The starting design is a 91-residue minibinder that lays its first helix along the helices of bacterial small ribosomal subunit protein bS20.

Target: MANTKTAKKQILVSRRNQERNVHFKTMLKTSIKKARTAMAGEDKEAAKAALDAAVKRIYKSATKRLIKKQNASRKVSRLMLAFNRQFGEKAEA

Starting design: SLEELLREYLVRSALYDIEDQADDLAEHADDILIANKRNAAVRRLAARAKAQFDEVMVVIKSGDSFSDVRRARVLLRDLRATVRETERRAQ

Predicted structure:
């Protein structure tokens, strides 16, 4: 390595960024889990609110480049399908 | 030391990547389970996937070596296989 001081600084910056990203990923995971848990219940309004919050966080995570745009679209699609399976046919009654 | 800092960063980076993949697999298994609650084989396989996911997370939480990375990759491979089997039994 030609410049140990610069390399060390780069690693420390990368580690700080990694730690920040882990924090946001944890918030994302929590939001998705909350939505899936609500969808397993019977309260459609609570499930819709949790779904909307999760969708918003998924797209925000893609904007922050925590996840790829294609992965964000897949996660949203899966959540929408899960919601419709639980409530779409029943709620129509 | 620089070498120690780099090793620690690379180990954690690899473990976080494995965690991301494990999270996606666990979400997928849960989606299959929710859509197939009456299928006993799917229920059993999804429960196994959850147990395997928990094993991966134990290694992720405490891992600090490339040996831990290799162990987590083996557990991830097993989790992925279980989720694929869950998919097959669901349809």
């Amino acid at each position: 390595m030609a410049n140990t001081k610069t390399a060390k600084k780069q690693i420390l910056v990368s580690r700080r960024n990694q730690e920040r990203n882990v924090h946001f990923k944890t918030m994302l995971k929590t939001s998705i889990k909350k939505a899936r848990t609500a969808m397993a219940g019977e309260d459609k309004e609570a499930a819709k609110a949790a779904l909307d919050a999760a969708v918003k966080r998924i797209y925000k995570s893609a904007t922050k480049r925590l996840i790829k745009k294609q992965n964000a679209s897949r996660k949203v699609s899966r959540l929408m399908l899960a919601f419709n399976r639980q409530f779409g046919e029943k709620a129509e009654a | 030391s620089l070498e120690e800092l780099l090793r620690e960063y690379l180990v954690r980076s690899a473990l976080y990547d494995i965690e991301d993949q494990a999270d996606d697999l666990a979400e997928h298994a849960d989606d299959i389970l929710i859509a197939n609650k009456r299928n006993a084989a799917v229920r059993r396989l999804a429960a196994r996937a959850k147990a395997q996911f928990d094993e991966v997370m134990v290694v992720i939480k405490s891992g600090d070596s490339f040996s831990d990375v290799r162990r987590a990759r083996v557990l991830l491979r097993d989790l992925r296989a279980t989720v694929r089997e869950t998919e097959r039994r669901a349809q």

Leucines and tyrosines early in that helix rest on the target between Thr4 and Val22. An acidic stretch then meets target lysines and arginines, and the following loop reaches target Arg85. All structures and outcomes here are computed predictions, not laboratory measurements. Each mutant is compared with the template, the best design so far. Substituted residues are the binder's, and the partners they touch are the target's.

The first mutant is Tyr9→Phe/Glu19→Leu. Tyr9 lies against Ser14, Arg15 and Gln18, and Glu19 forms a salt bridge with Lys29. The predicted grip on the target loosens sharply. No reliable pose emerges, so the cost of removing the hydroxyl cannot be separated from that of replacing the acid.

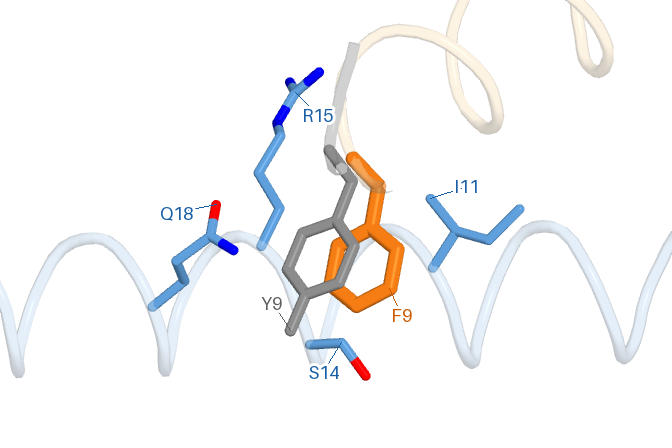
Tyr9→Phe with target Ile11, Ser14, Arg15 and Gln18; close-ups show the old side chain gray, the new one orange and target residues blue. Dashes in these pictures mark polar contacts in a single prediction; the text follows the consensus of the predictions, so the two can differ.

In Leu5→Glu/Asp20→Asn, the old leucine rests on Lys8 and Leu12, and the aspartate pairs with Lys25. What this does to modelled binding is weaken it greatly. Glu5 only grazes its neighbours, Asn20 offers Lys25 a hydrogen bond instead, and binder Tyr16 leaves Gln18 and Val22. Both nonpolar packing and charge pairing are probably missed.

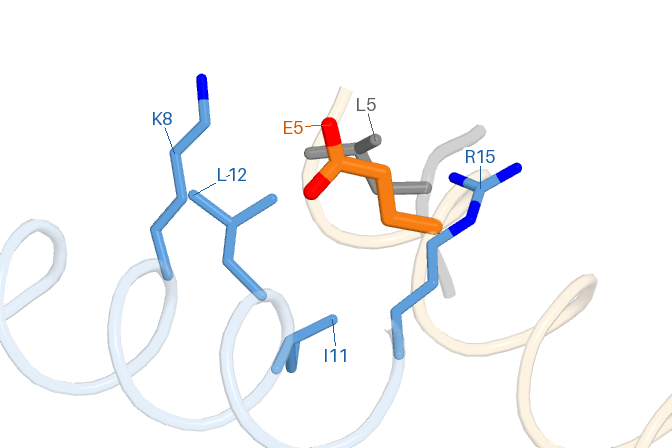
Leu5→Glu with target Lys8, Ile11, Leu12 and Arg15.

Ile18→Leu/Glu19→Phe changes a residue with no lasting target contact, along with the partner of Lys29. Predicted binding drops steeply. Leu18 stays off the target, Phe19 leans on Lys25, and binder Asp24 loses Arg78, though other contacts form. An aromatic ring may suit this charged stretch poorly, or Leu18 may disturb the binder's own packing.

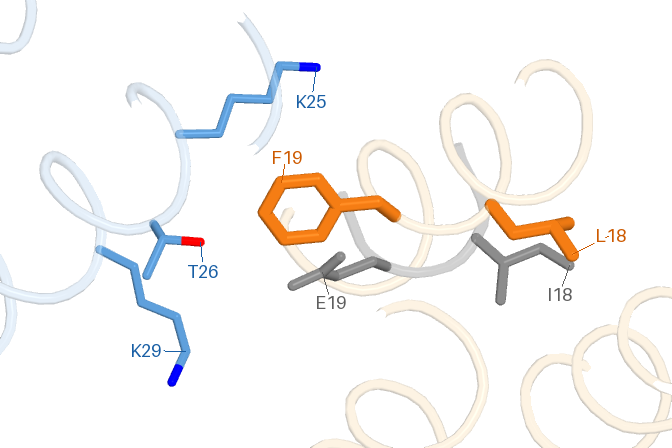
Ile18→Leu/Glu19→Phe with target Lys25, Thr26 and Lys29.

Tyr16→Arg/Glu27→Met replaces a ring lying on Gln18 and Val22 and an acid paired with Lys75. The computed grip loosens severely, leaving no dependable pose. Adding a positive charge while removing a negative one is plausibly costly against so basic a target.

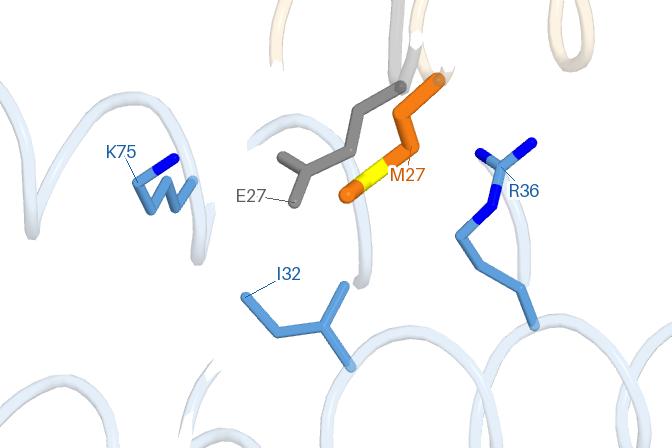
Glu27→Met with target Ile32, Arg36 and Lys75.

Ala35→Gly/Asn36→Arg alters the loop, where Ala35 touches Arg85 and Asn36 has no regular partner. The predicted effect is to strengthen binding, and this mutant becomes the template. The Gly35 backbone hydrogen-bonds to Gln86, and binder Arg36 lies against Arg85 despite their like charges. Binder His28 also gains a hydrogen bond to Arg78. Glycine's flexibility may let the loop settle, although neither substitution is tested alone.

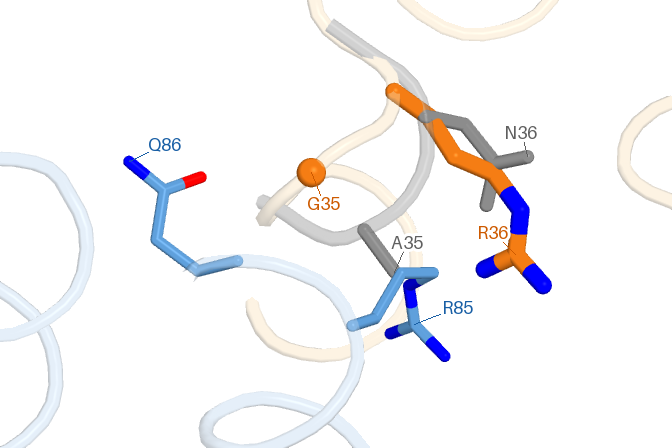
Ala35→Gly/Asn36→Arg with target Arg85 and Gln86, the old binder overlaid on the new pose.

In Ser13→Thr/Ile32→Leu, the serine hydrogen-bonds to Gln18 and the isoleucine just brushes Arg85. Predicted binding rises, and both substitutions enter the template. The new residues make the same contacts as the old, so the interface does not explain the gain.

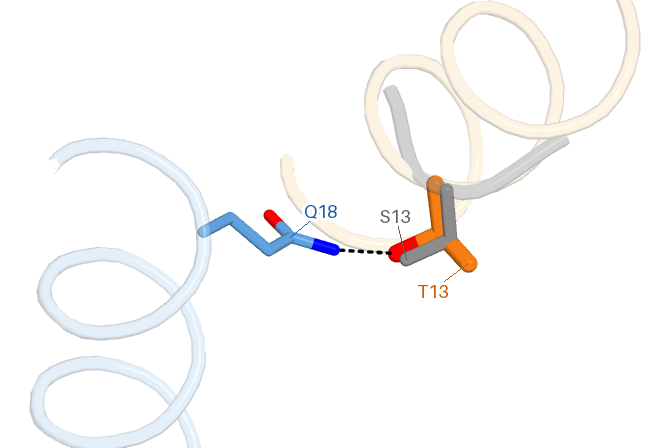
Ser13→Thr with target Gln18.

Asp24→Pro/Glu27→Lys replaces two acids: Asp24 pairs with Arg74, Lys75 and Arg78, while Glu27 pairs with Lys75 and rests on target Ile32 and Arg36. The modelled grip becomes far looser. The pose changes, and neither new residue holds a contact. Proline likely distorts the helix, and lysine brings the wrong charge for this basic cluster.

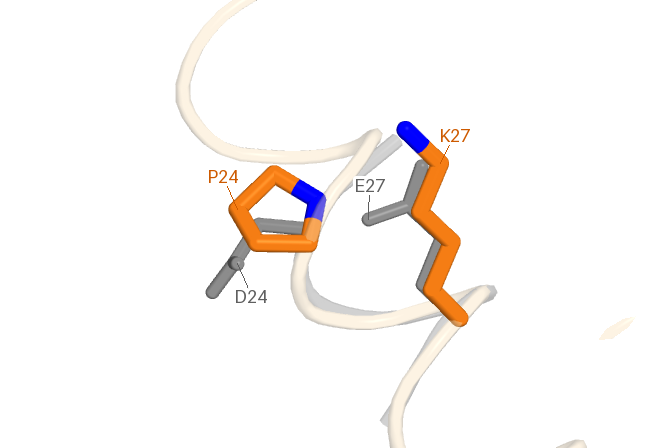
Asp24→Pro/Glu27→Lys, the old binder overlaid on the new pose, with no target residue near enough to draw.

In Leu6→Tyr/Ile34→Met, Leu6 touches Ile11, while Ile34 nestles among target Arg36, Met39, Ala82 and Gln86 and hydrogen-bonds to Arg85 through its backbone. The pair is predicted to weaken binding greatly. Tyr6 still meets Ile11, but Met34 keeps only Met39 and Ala82, and binder Leu2 slips off Thr4. Branched isoleucine may fit its site better than flexible methionine, though Tyr6 could share the blame.

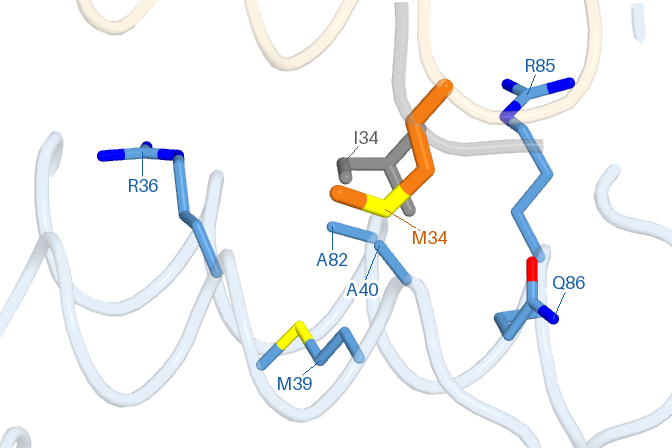
Ile34→Met with target Arg36, Met39, Ala40, Ala82, Arg85 and Gln86.

Ile34→Tyr/Gly35→Asn changes that same isoleucine and the glycine bonded to Gln86. Computed binding drops a long way. Tyr34 only skims Gln86, Asn35 only skims Arg85, and binder Glu27 and Asp30 lose target Arg36. The larger side chains probably keep the loop from seating.

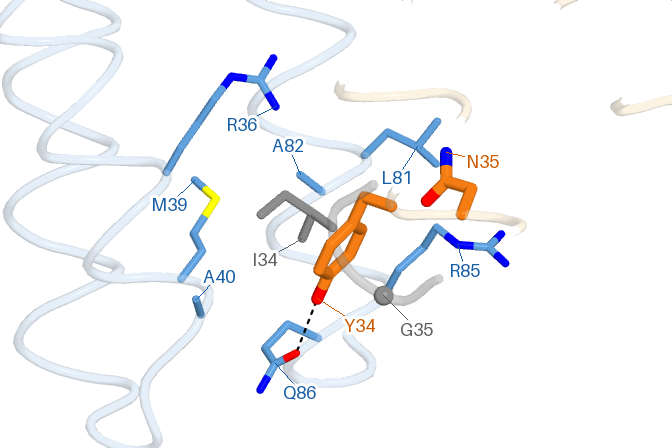
Ile34→Tyr/Gly35→Asn with target Arg36, Met39, Ala82, Arg85 and Gln86.

In Tyr16→Phe/Glu19→Lys, the tyrosine rests on Gln18 and the glutamate pairs with Lys29. The predicted grip neither tightens nor loosens appreciably, and the template stays. Phe16 covers Gln18 and Val22, while Lys19 sits near the like-charged Lys29. The hydroxyl and the salt bridge both seem dispensable, so losing that bridge is unlikely to explain the earlier Leu19 and Phe19 mutants by itself.

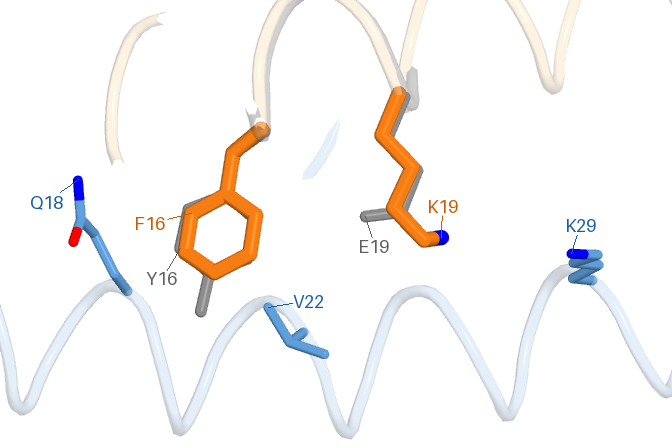
Tyr16→Phe/Glu19→Lys with target Gln18, Val22 and Lys29.

Leu6→Trp/Gly35→Tyr puts aromatic rings in place of the partners of Ile11 and Gln86. What this does to expected binding is weaken it severely. Trp6 still touches Ile11, but binder Tyr9 no longer does, and Tyr35 lies on Arg85 without the backbone bond to Gln86. Added bulk may crowd either end of the interface.

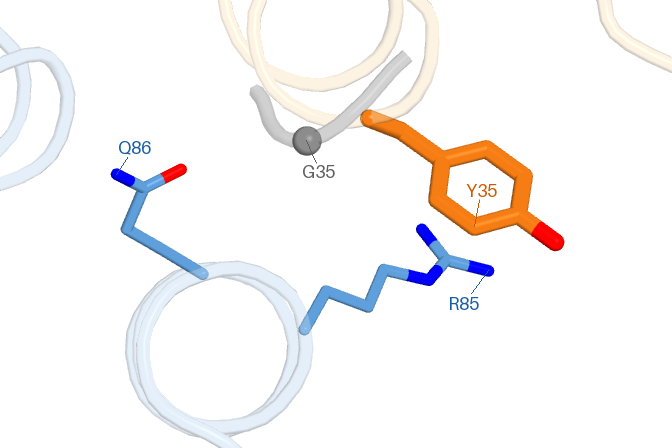
Gly35→Tyr with target Arg85 and Gln86.

In Asp31→Leu/Phe53→Tyr, Asp31 pairs with target Arg36, touches Arg78 and makes a backbone hydrogen bond to Arg85; Phe53, in the second helix, has no consistent partner. Modelled binding rises, making this the template. Leu31 keeps the backbone bond and packs against target Arg36, Arg78, Leu79 and Ala82, while binder Ile34 extends to Ala40. Tyr53 only brushes Lys29. Leucine filling a nonpolar patch among the arginine stems is the likelier cause, though it is never isolated.

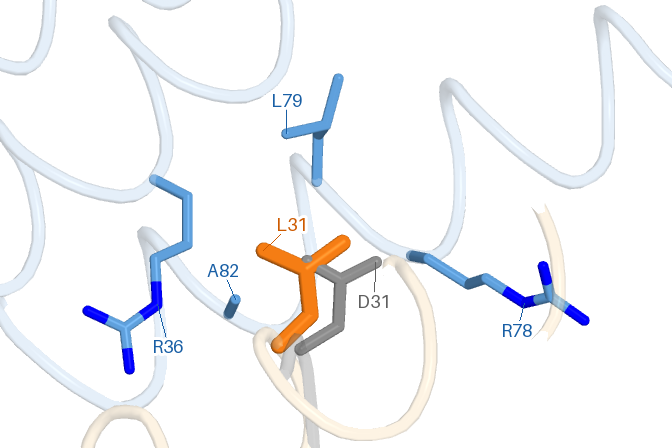
Asp31→Leu with target Arg36, Arg78, Leu79 and Ala82.

Tyr16→Leu/Arg36→Trp replaces the residue covering Gln18 and Val22 and the one lying against Arg85. The computed grip is about unchanged, and neither substitution is kept. Leu16 retains both partners, suggesting that a ring is unnecessary there. Trp36 rests on Leu81 and Arg85, and new polar contacts around the loop may offset the backbone bonds lost by binder Leu31 and Ile34.

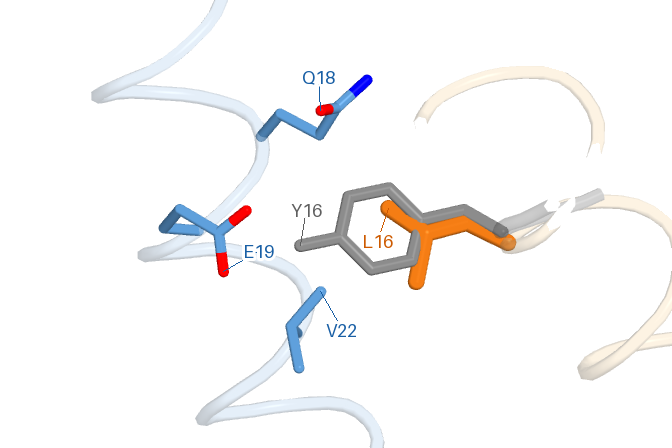
Tyr16→Leu with target Gln18, Glu19 and Val22.

In Thr13→Ala/Leu33→Glu, Thr13 hydrogen-bonds to Gln18 and Leu33 grazes target Arg36. The pair leaves predicted binding essentially as is, so the template stands. Ala13 gives up the hydrogen bond, and Glu33 forms a salt bridge with target Arg36. These changes may cancel, or both may matter little.

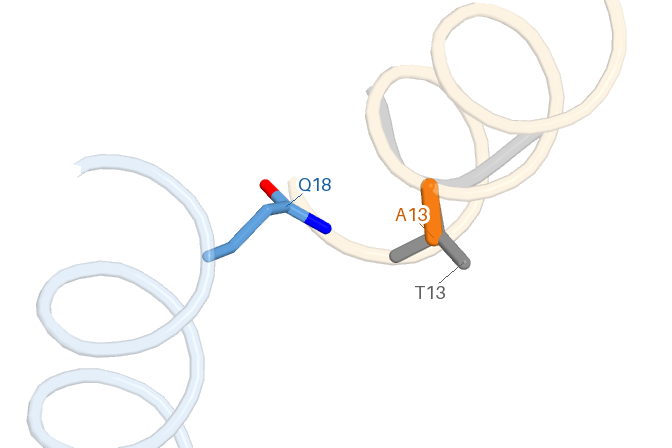
Thr13→Ala with target Gln18.

His28→Tyr/Arg36→Tyr replaces a histidine that touches and hydrogen-bonds to Arg78, and the arginine beside Arg85. Expected binding stays level, and the template is again retained. Tyr28 keeps only the packing, while Tyr36 both rests on and hydrogen-bonds to Arg85. Binder Leu31 and Ile34 lose their backbone bonds, which may cancel any benefit of removing the charge repulsion.

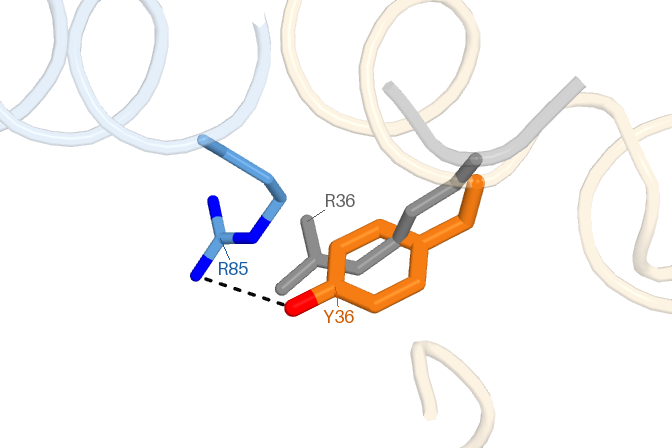
Arg36→Tyr with target Arg85.

In Tyr9→Trp/Glu27→Lys, Tyr9 spans Ile11, Ser14, Arg15 and Gln18, and Glu27 touches target Ile32 and pairs with Lys75. The predicted grip loosens drastically, and no credible pose remains. Lysine facing Lys75 is suspect, as before, but tryptophan may also be too large for its site.

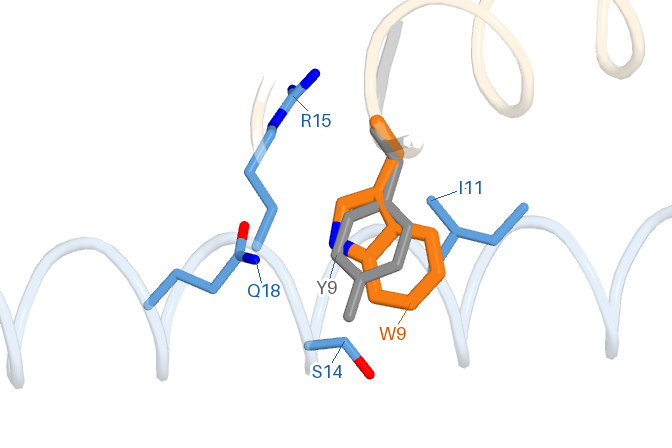
Tyr9→Trp overlaid on the template's pose, with target Ile11, Ser14, Arg15 and Gln18.

Thr13→Glu/Ile34→Arg replaces the hydrogen-bond partner of Gln18 and the isoleucine seated by Met39, Ala40 and Ala82. The modelled effect is to weaken binding greatly, with no trustworthy pose. Since position 13 tolerates alanine, the likelier cause is arginine entering a nonpolar site flanked by target arginines, although Glu13 may contribute.

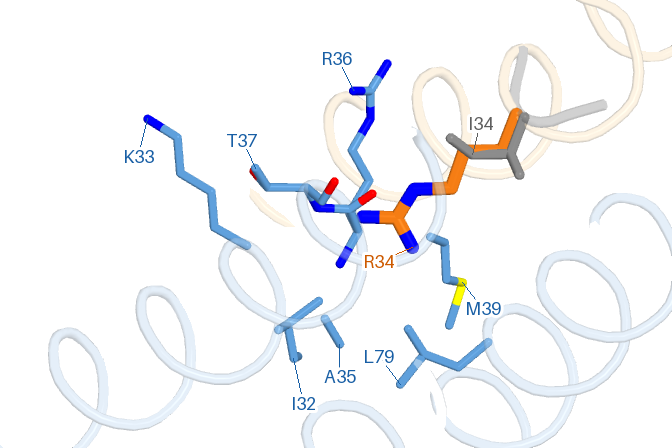
Ile34→Arg overlaid on the template's pose, with target Ile32, Arg36, Met39 and Leu79.

The best design carries Ser13→Thr/Asp31→Leu/Ile32→Leu/Ala35→Gly/Asn36→Arg/Phe53→Tyr. It is predicted to bind far better than the start, with a confidently modelled interface.

Final design: SLEELLREYLVRTALYDIEDQADDLAEHADLLLIGRKRNAAVRRLAARAKAQYDEVMVVIKSGDSFSDVRRARVLLRDLRATVRETERRAQ

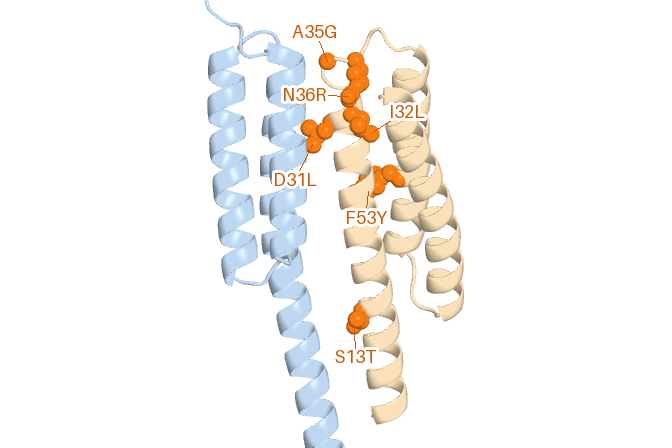
The final complex, target pale blue and binder pale orange, with side chains that differ from the start as orange spheres.

Against this target, the predictions favor a helix with nonpolar contacts at both ends and acids between, with the caveat that every substitution was tested in a pair. Binder Leu2, Leu5, Leu6 and Tyr9 cover the target from Thr4 to Gln18, and position 16 accepts tyrosine, phenylalanine or leucine over Val22. Binder Asp20, Asp23, Asp24 and Glu27 meet target Lys25, Lys29, Arg74, Lys75 and Arg78. At the far end, branched nonpolar Leu31 and Ile34 occupy the patch formed by target Met39, Ala40, Leu79 and Ala82. Gly35 lets the backbone reach Gln86, and position 36 takes arginine or an aromatic ring against Arg85.

The predictions argue against replacing binder Tyr9, Glu27 or Ile34, against larger side chains at 6 and 35, and against proline within the helix. They also disfavor mutants with a charge at 5 or 16, a hydrophobic residue at 19, or no acid at 20.